Researcher: The target is a bacterial PEP-utilising enzyme mobile domain-containing protein.

Target sequence: MSAGNSTTVYSGVAAAPGRASGKAHVIRNVEDIMAVPIGAILVIRILHPHLAPLLPRVAGLVVEEGAILQHATTLARECGIPAAVGIRDARILIQDGELLEVDGYTGKVIAKHVD

Starting binder: QSLYEKMEEEHAELYRLWVEALHEYYEALKRGAPRKKIRRLRRRARKVLKKLWKIMERYEEALLSQ

Modelled complex:
């Protein structure tokens, strides 16, 4: 029985199937884009097609805006990157470096803490 | 219609430059190129990305305000 661990569950919309785990990398500016670590879970406002070259480096996507841009959803699926969308304020609620699990089948994102 | 198409044309050219610049930067990182070369390639990629970032912000504002 694990004690002292806490989790936060964010619920969004499933945008691209798959499950992935990794450290959160929150994108707020150009510098954050230039610093994307391999295996990161990107936390972004919108998945623009211009971010496509970054996708081979990342394990998953957490997107604040819903799937209003069909190109973005298609892009994640074509690259095989699990994605959850429609998690408002994700870039505020999720801290850089936080361990995340993205479930692209359900749209849920789980943040795990270690006390 | 024609204004939107013109913006998309410029956007497409910048996107190609971004992909090329980022690729060169990542390849240099992967093979352990000299720090001076890595800094130069990063700066070039960053410059292109800054231009794209402005365009992305304008499109986002237009799309989300509808």
């Amino acid at each position: 029985m694990s004690a002292g661990n806490s989790t936060t569950v964010y619920s969004g919309v499933a945008a691209a199937p798959g499950r992935a785990s990794g450290k959160a990398h929150v994108i707020r500016n150009v510098e954050d884009i230039m610093a994307v670590p391999i295996g990161a879970i990107l936390v972004i406002r919108i998945l623009h097609p211009h971010l496509a070259p970054l996708l081979p480096r990342v394990a998953g996507l957490v997107v604040e805006e819903g799937a209003i841009l069909q190109h973005a959803t298609t892009l994640a699926r074509e690259c095989g990157i699990p994605a959850a969308v429609g998690i408002r304020d994700a870039r505020i609620l999720i801290q850089d470096g936080e361990l995340l699990e993205v479930d692209g089948y359900t749209g849920k994102v789980i943040a795990k803490h270690v006390d | 219609q024609s204004l939107y198409e013109k913006m998309e044309e410029e956007h497409a050219e910048l996107y190609r430059l971004w992909v090329e610049a980022l690729h060169e930067y990542y390849e240099a990182l992967k093979r352990g190129a000299p720090r001076k070369k890595i800094r130069r390639l990063r700066r070039r990629a960053r410059k292109v990305l800054k231009k794209l970032w402005k365009i992305m912000e304008r499109y986002e504002e237009a799309l989300l305000s509808q």

Modeller: Every structure and binding outcome here is computed, not measured.

Researcher: Would changing the binder's tyrosine 4 to tryptophan and glutamate 8 to methionine disrupt binding?

Modeller: No, predicted binding improves, making this mutant the current lead. Neither old residue has a steady contact, whereas Trp4 lies against the target's His48, Pro49 and Leu69, and Met8 also meets Pro49. Nonpolar side chains probably suit this patch, though neither substitution can take sole credit.

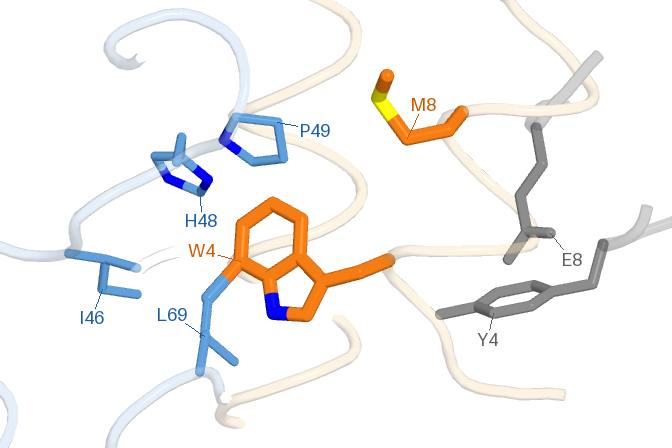
Tyrosine 4 to tryptophan and glutamate 8 to methionine near target His48, Pro49 and Leu69, with the old binder overlaid on the new pose (old side chains gray, new orange, target blue). Throughout, dashed lines are the polar contacts of just the one model drawn; some don't hold up in repeat predictions, and the text doesn't count them.

Researcher: Does tryptophan 18 to phenylalanine, with tyrosine 26 to leucine, improve binding?

Modeller: No, modelled binding worsens. Phe18 keeps the target's His50 but loses Ile33 and Met34, and without the indole NH it cannot hydrogen-bond to the His50 backbone. Leu26 keeps target Arg57 but loses Leu54. The smaller side chains may together cover too little surface.

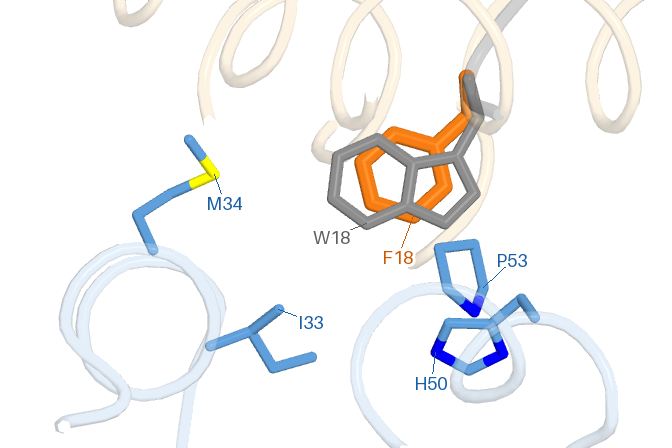
Tryptophan 18 to phenylalanine beside target Ile33, Met34, His50 and Pro53.

Researcher: Is histidine 11 to serine, with tyrosine 26 to leucine, worth making?

Modeller: Probably, yes. A gain is predicted, and this becomes the current lead. His11 has no steady partner, while the small Ser11 nestles against the target's His50 and hydrogen-bonds to it. Leu26 again gives up target Leu54, so the new bond is a plausible explanation, though serine is not tested alone.

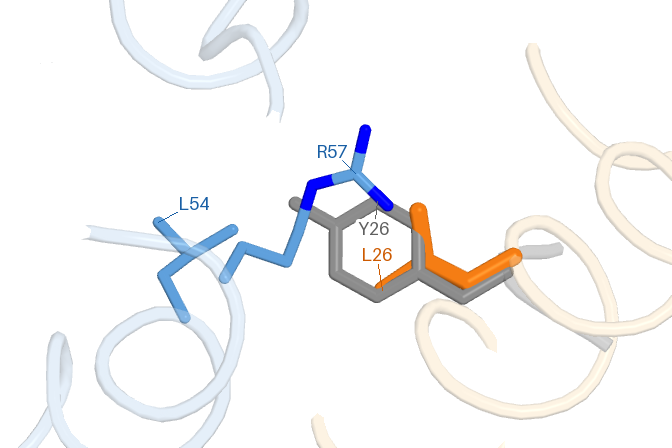
Tyrosine 26 to leucine beside target Leu54 and Arg57.

Researcher: Does arginine 46 to asparagine, with leucine 49 to methionine, leave binding intact?

Modeller: No, it is predicted to impair binding. Short, neutral Asn46 keeps the target's Met34 but loses the salt bridge to Glu31, and the binder's Arg42 loses its own bridge there. Met49 retains target Val30 and Ile33 but not Met34. Either substitution could be responsible.

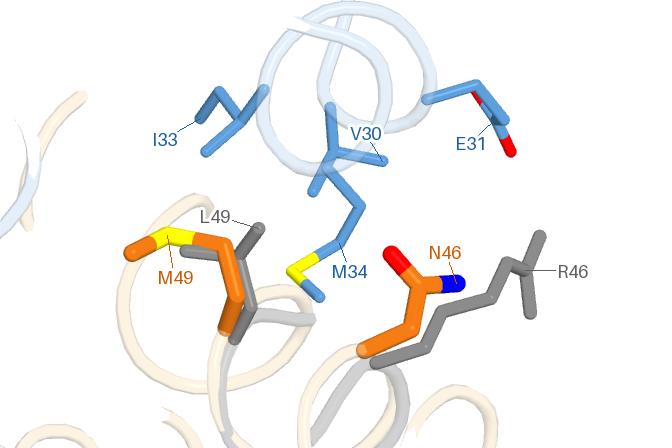
Arginine 46 to asparagine and leucine 49 to methionine near target Val30, Glu31, Ile33 and Met34.

Researcher: Would leucine 22 to glutamate and leucine 49 to tryptophan disrupt binding?

Modeller: Yes, predicted binding falls sharply, and the mutant cannot be placed reliably. In the current lead, Leu22 touches the target's Pro53 and Leu54, and Leu49 touches its Val30, Ile33 and Met34. Burying a charge at the first patch or crowding the second could explain the fall.

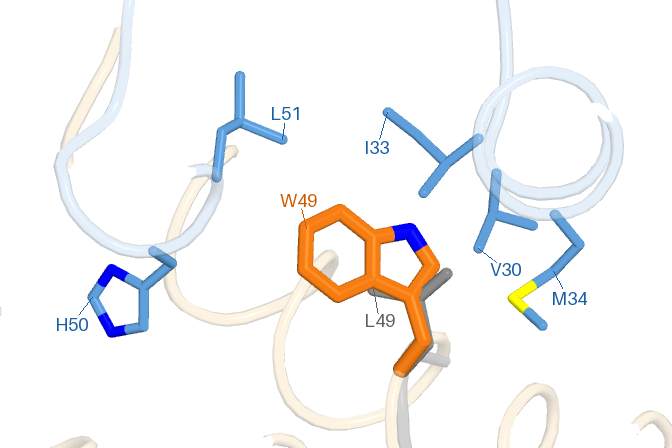
Leucine 49 to tryptophan with target Val30, Ile33, Met34, His50 and Leu51.

Researcher: Does leucine 17 to glutamine, with arginine 46 to leucine, improve binding?

Modeller: No, computed binding is worse. Position 17 has no steady contact either way. Leu46 rests against the target's Val30, Glu31 and Met34 but cannot form a salt bridge. The binder's Lys50 gains one to Glu31 as Arg42 loses its own, and Trp18 leaves target Ile33. These mixed changes single out no cause.

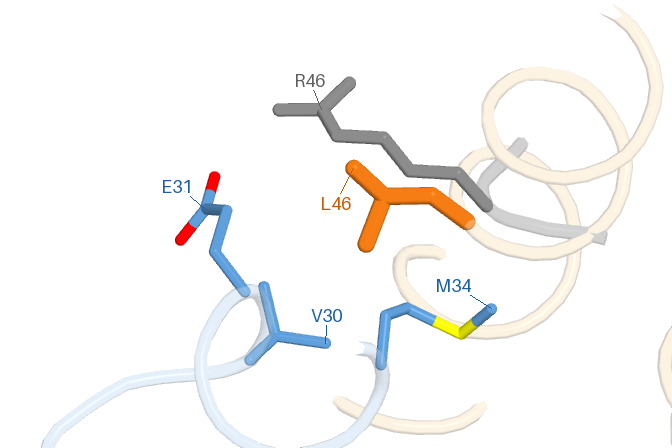
Arginine 46 to leucine beside target Val30, Glu31 and Met34.

Researcher: What about arginine 42 to lysine and leucine 64 to glutamine? Worth it?

Modeller: Probably not; binding is predicted to fall steeply. Lys42 keeps its charge and the target's Met34, yet loses the bridge to Glu31. Leu64, near the end of the second helix, sits against target Arg45, Ile46 and Glu65, whereas polar Gln64 only grazes Arg45. Both losses may contribute.

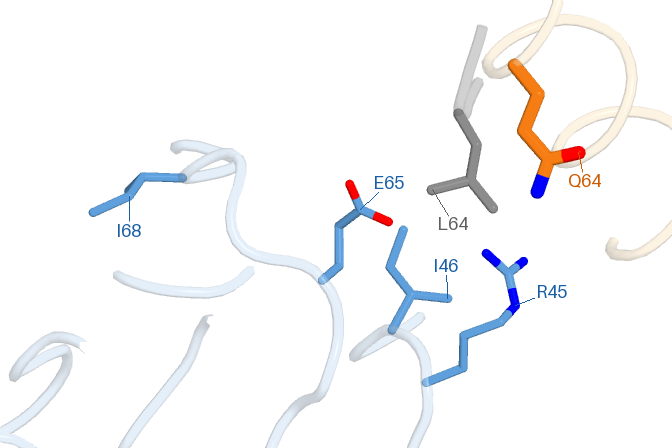
Leucine 64 to glutamine near target Arg45, Ile46 and Glu65.

Researcher: Does tryptophan 4 to leucine, with leucine 64 to glutamate, leave binding intact?

Modeller: No, modelled binding weakens. Leu4 touches the target's Pro49 and His71, as Trp4 does in the current lead, but offers less surface. Glu64 forms a salt bridge with target Arg45 while losing Ile46 and Glu65. The charge pair apparently cannot repay the lost packing.

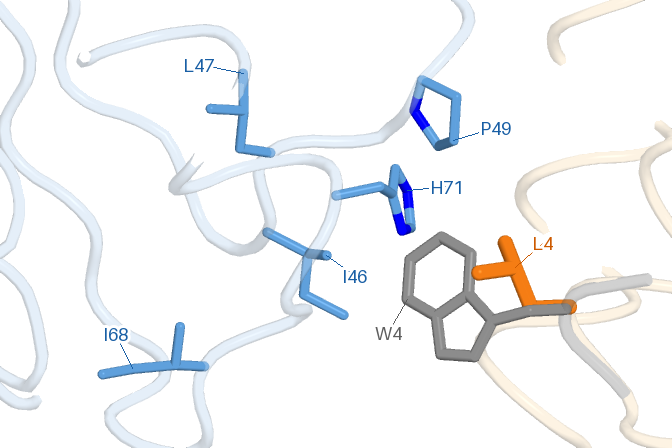
Tryptophan 4 to leucine near target Ile46, Pro49 and His71.

Researcher: Would leucine 49 to lysine and leucine 64 to phenylalanine disrupt binding?

Modeller: Yes, severe disruption is predicted. There is no trustworthy pose to read contacts from. My inference is that Lys49 brings a charge to the target's nonpolar Val30, Ile33 and Met34, where leucine fits, although Phe64 may add to the damage.

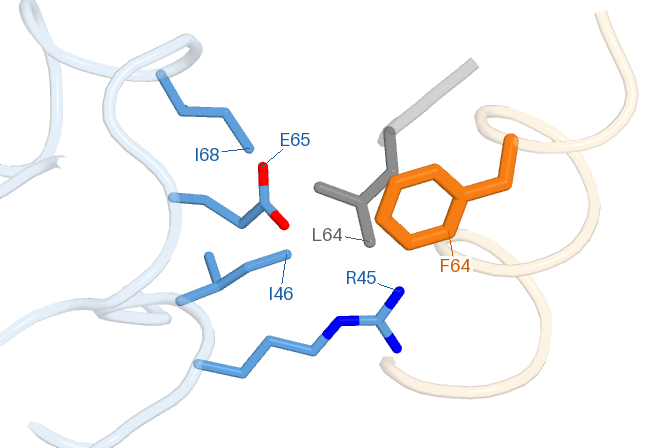
Leucine 64 to phenylalanine, overlaid on the current lead's pose, near target Arg45, Ile46 and Glu65.

Researcher: Does leucine 22 to tyrosine, with alanine 45 to leucine, improve binding?

Modeller: Yes, in the prediction, and this mutant becomes the current lead. Tyr22 keeps the target's Pro53 and Leu54 and reaches Arg57, adding a hydrogen bond. Leu45 settles against target Met34, which alanine only brushes. The gain comes even though the binder's Trp18 and Tyr25 leave that methionine and Arg42 loses its bridge to target Glu31.

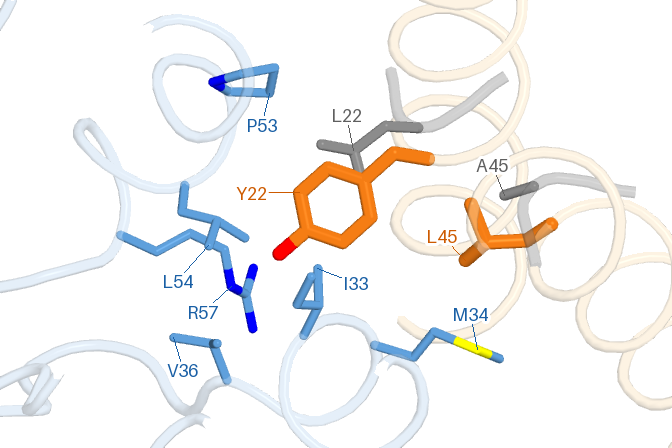
Leucine 22 to tyrosine and alanine 45 to leucine near target Met34, Pro53, Leu54 and Arg57.

Researcher: Is leucine 17 to glutamate, with tyrosine 22 to leucine, worthwhile?

Modeller: Probably not; binding is expected to drop. Position 17 still has no steady partner. Leu22 holds only the target's Pro53, losing Leu54 and Arg57 along with the hydrogen bond, which seems the likelier cause.

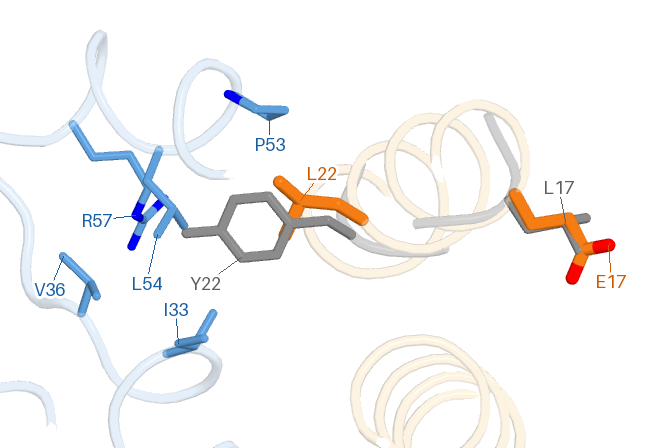
Leucine 17 to glutamate and tyrosine 22 to leucine, with target Pro53, Leu54 and Arg57.

Researcher: Does leucine 17 to glutamine, with tryptophan 18 to phenylalanine, leave binding intact?

Modeller: Yes, predicted binding is essentially untouched, and the current lead stays. Gln17 remains off the interface. Phe18 keeps the target's Pro53 but loses Ile33, Leu54 and the bond to the His50 backbone. The binder's Tyr22 loses its hydrogen bond too, while Trp4 gains target Ile68. The contacts don't explain why this costs so little.

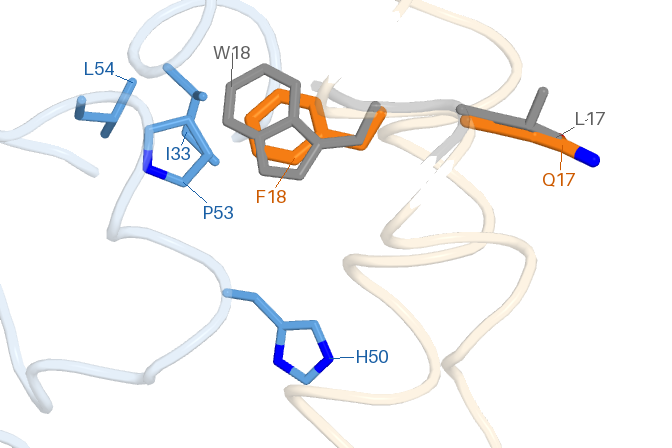
Leucine 17 to glutamine and tryptophan 18 to phenylalanine, with target Ile33, His50, Pro53 and Leu54.

Researcher: Would methionine 8 to arginine and serine 11 to lysine disrupt binding?

Modeller: Yes, a large loss is predicted. Met8 covers the target's Pro49 and His50, and Ser11 hydrogen-bonds to that histidine, but neither replacement holds a steady contact. Long, positively charged side chains probably prefer water to this snug patch.

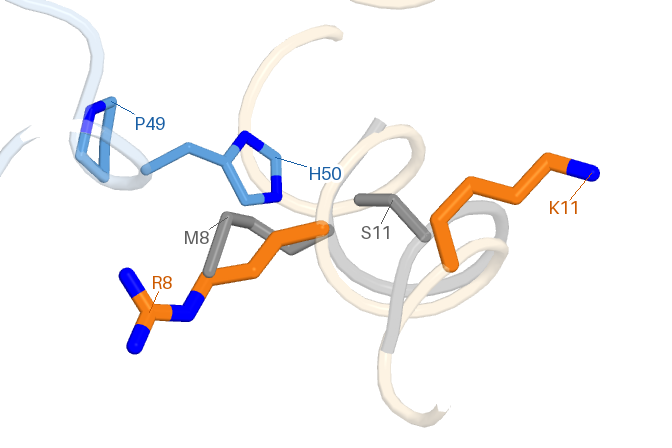
Methionine 8 to arginine and serine 11 to lysine beside target Pro49 and His50.

Researcher: Does tyrosine 22 to leucine, with leucine 64 to phenylalanine, improve binding?

Modeller: No, modelled binding is worse. Phe64 keeps the target's Ile46 and Glu65 and adds Arg45 and Ile68, but Leu22 again loses target Leu54 and Arg57. Any benefit from the larger ring is not enough to compensate.

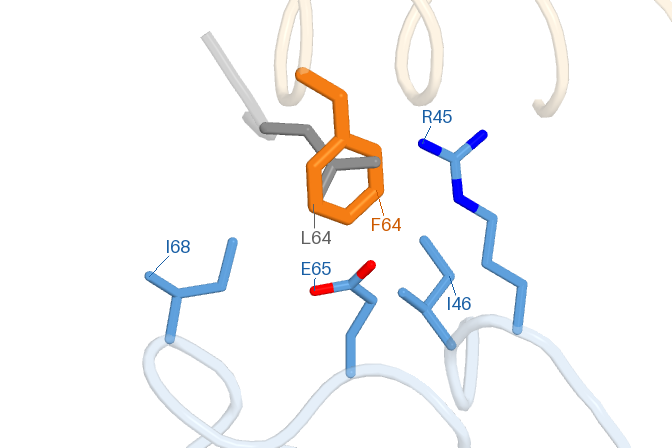
Leucine 64 to phenylalanine beside target Arg45, Ile46, Glu65 and Ile68.

Researcher: And tyrosine 22 to leucine with leucine 63 to alanine? Worth it?

Modeller: Probably not; predicted binding falls. Position 63 has no steady contact before or after, and Leu22 keeps only the target's Pro53. Removing Tyr22 now hurts alongside three different substitutions, suggesting that its ring and reach matter.

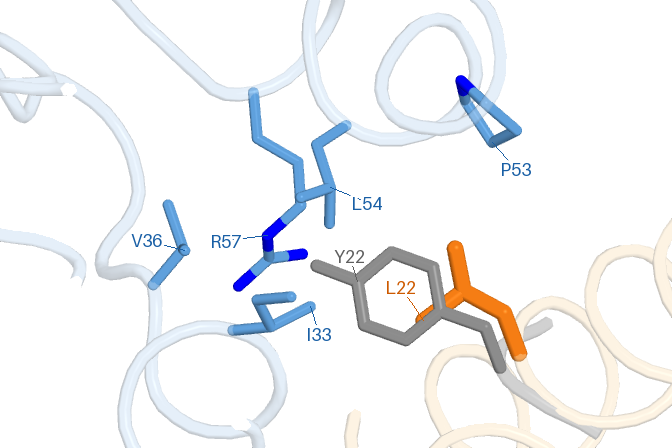
Tyrosine 22 to leucine beside target Pro53, Leu54 and Arg57.

Researcher: Does arginine 46 to glutamate, with leucine 64 to isoleucine, leave binding intact?

Modeller: Yes, computed binding is about the same, so the current lead stays. Glu46 keeps the target's Met34 but replaces the salt bridge with a like charge near Glu31. Ile64 keeps target Ile46 and Glu65 and adds Arg45, which also pairs with the binder's Glu61. Either those gains offset the repulsion, or the lost bridge matters little.

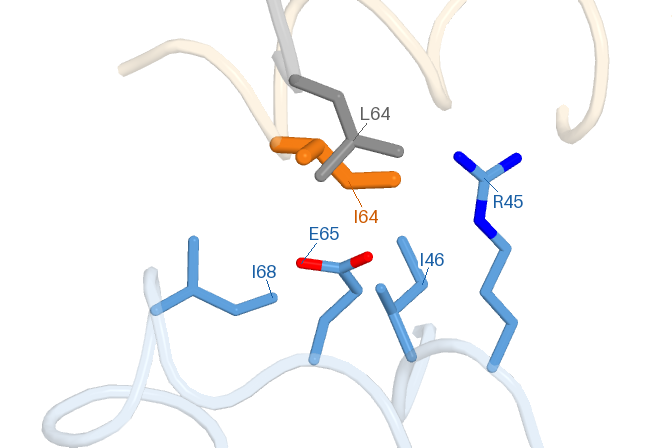
Leucine 64 to isoleucine near target Arg45, Ile46 and Glu65.

Researcher: Would tryptophan 18 to serine and arginine 46 to lysine disrupt binding?

Modeller: Yes, predicted binding is far worse. Lys46 preserves arginine's contacts, salt bridge included. Ser18 loses the target's Ile33, Pro53 and Leu54 and the bond to the His50 backbone, while the binder's Ser11 and Tyr22 also loosen their hold. Since phenylalanine can be tolerated here, missing aromatic bulk is the likely cause.

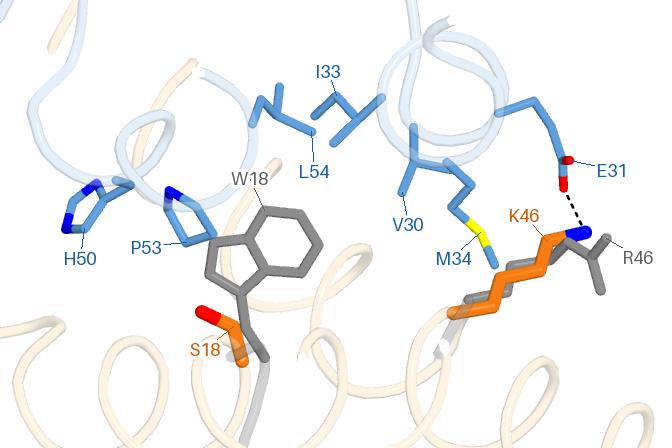
Tryptophan 18 to serine and arginine 46 to lysine near target Glu31, Ile33, His50, Pro53 and Leu54.

Researcher: Which design comes out best, and what does this target want?

Modeller: The best is predicted to bind far better than the start, with a confidently modelled interface. It carries Trp4, Met8, Ser11, Tyr22, Leu26 and Leu45.

Final binder: QSLWEKMMEESAELYRLWVEAYHEYLEALKRGAPRKKIRRLRRRLRKVLKKLWKIMERYEEALLSQ

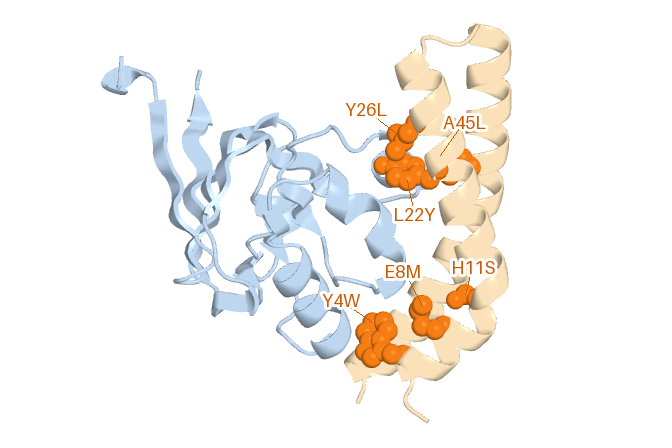
The final complex, with the target pale blue, the binder pale orange and side chains that differ from the start as orange spheres.

Modeller: The predictions favor broad nonpolar coverage with well-placed hydrogen bonds, though paired substitutions leave individual contributions uncertain. On the binder's first helix, that means a large aromatic at 4, a nonpolar chain at 8 and a small polar residue at 11, around the target's Pro49 and His50. They also favor an aromatic at 18 and tyrosine at 22, along target Pro53, Leu54 and Arg57.

On the second helix, they favor leucines at 45 and 49 against the target's Val30, Ile33 and Met34 patch, and leucine or isoleucine at 64 against its Ile46. The binder's Trp53, Met56 and Glu60 also carry the interface but are never varied, and the value of salt bridges to target Glu31 is unclear. The predictions argue against charges at binder positions 8, 11, 22 and 49, extra bulk at 49, a small residue at 18 and polar residues at 64.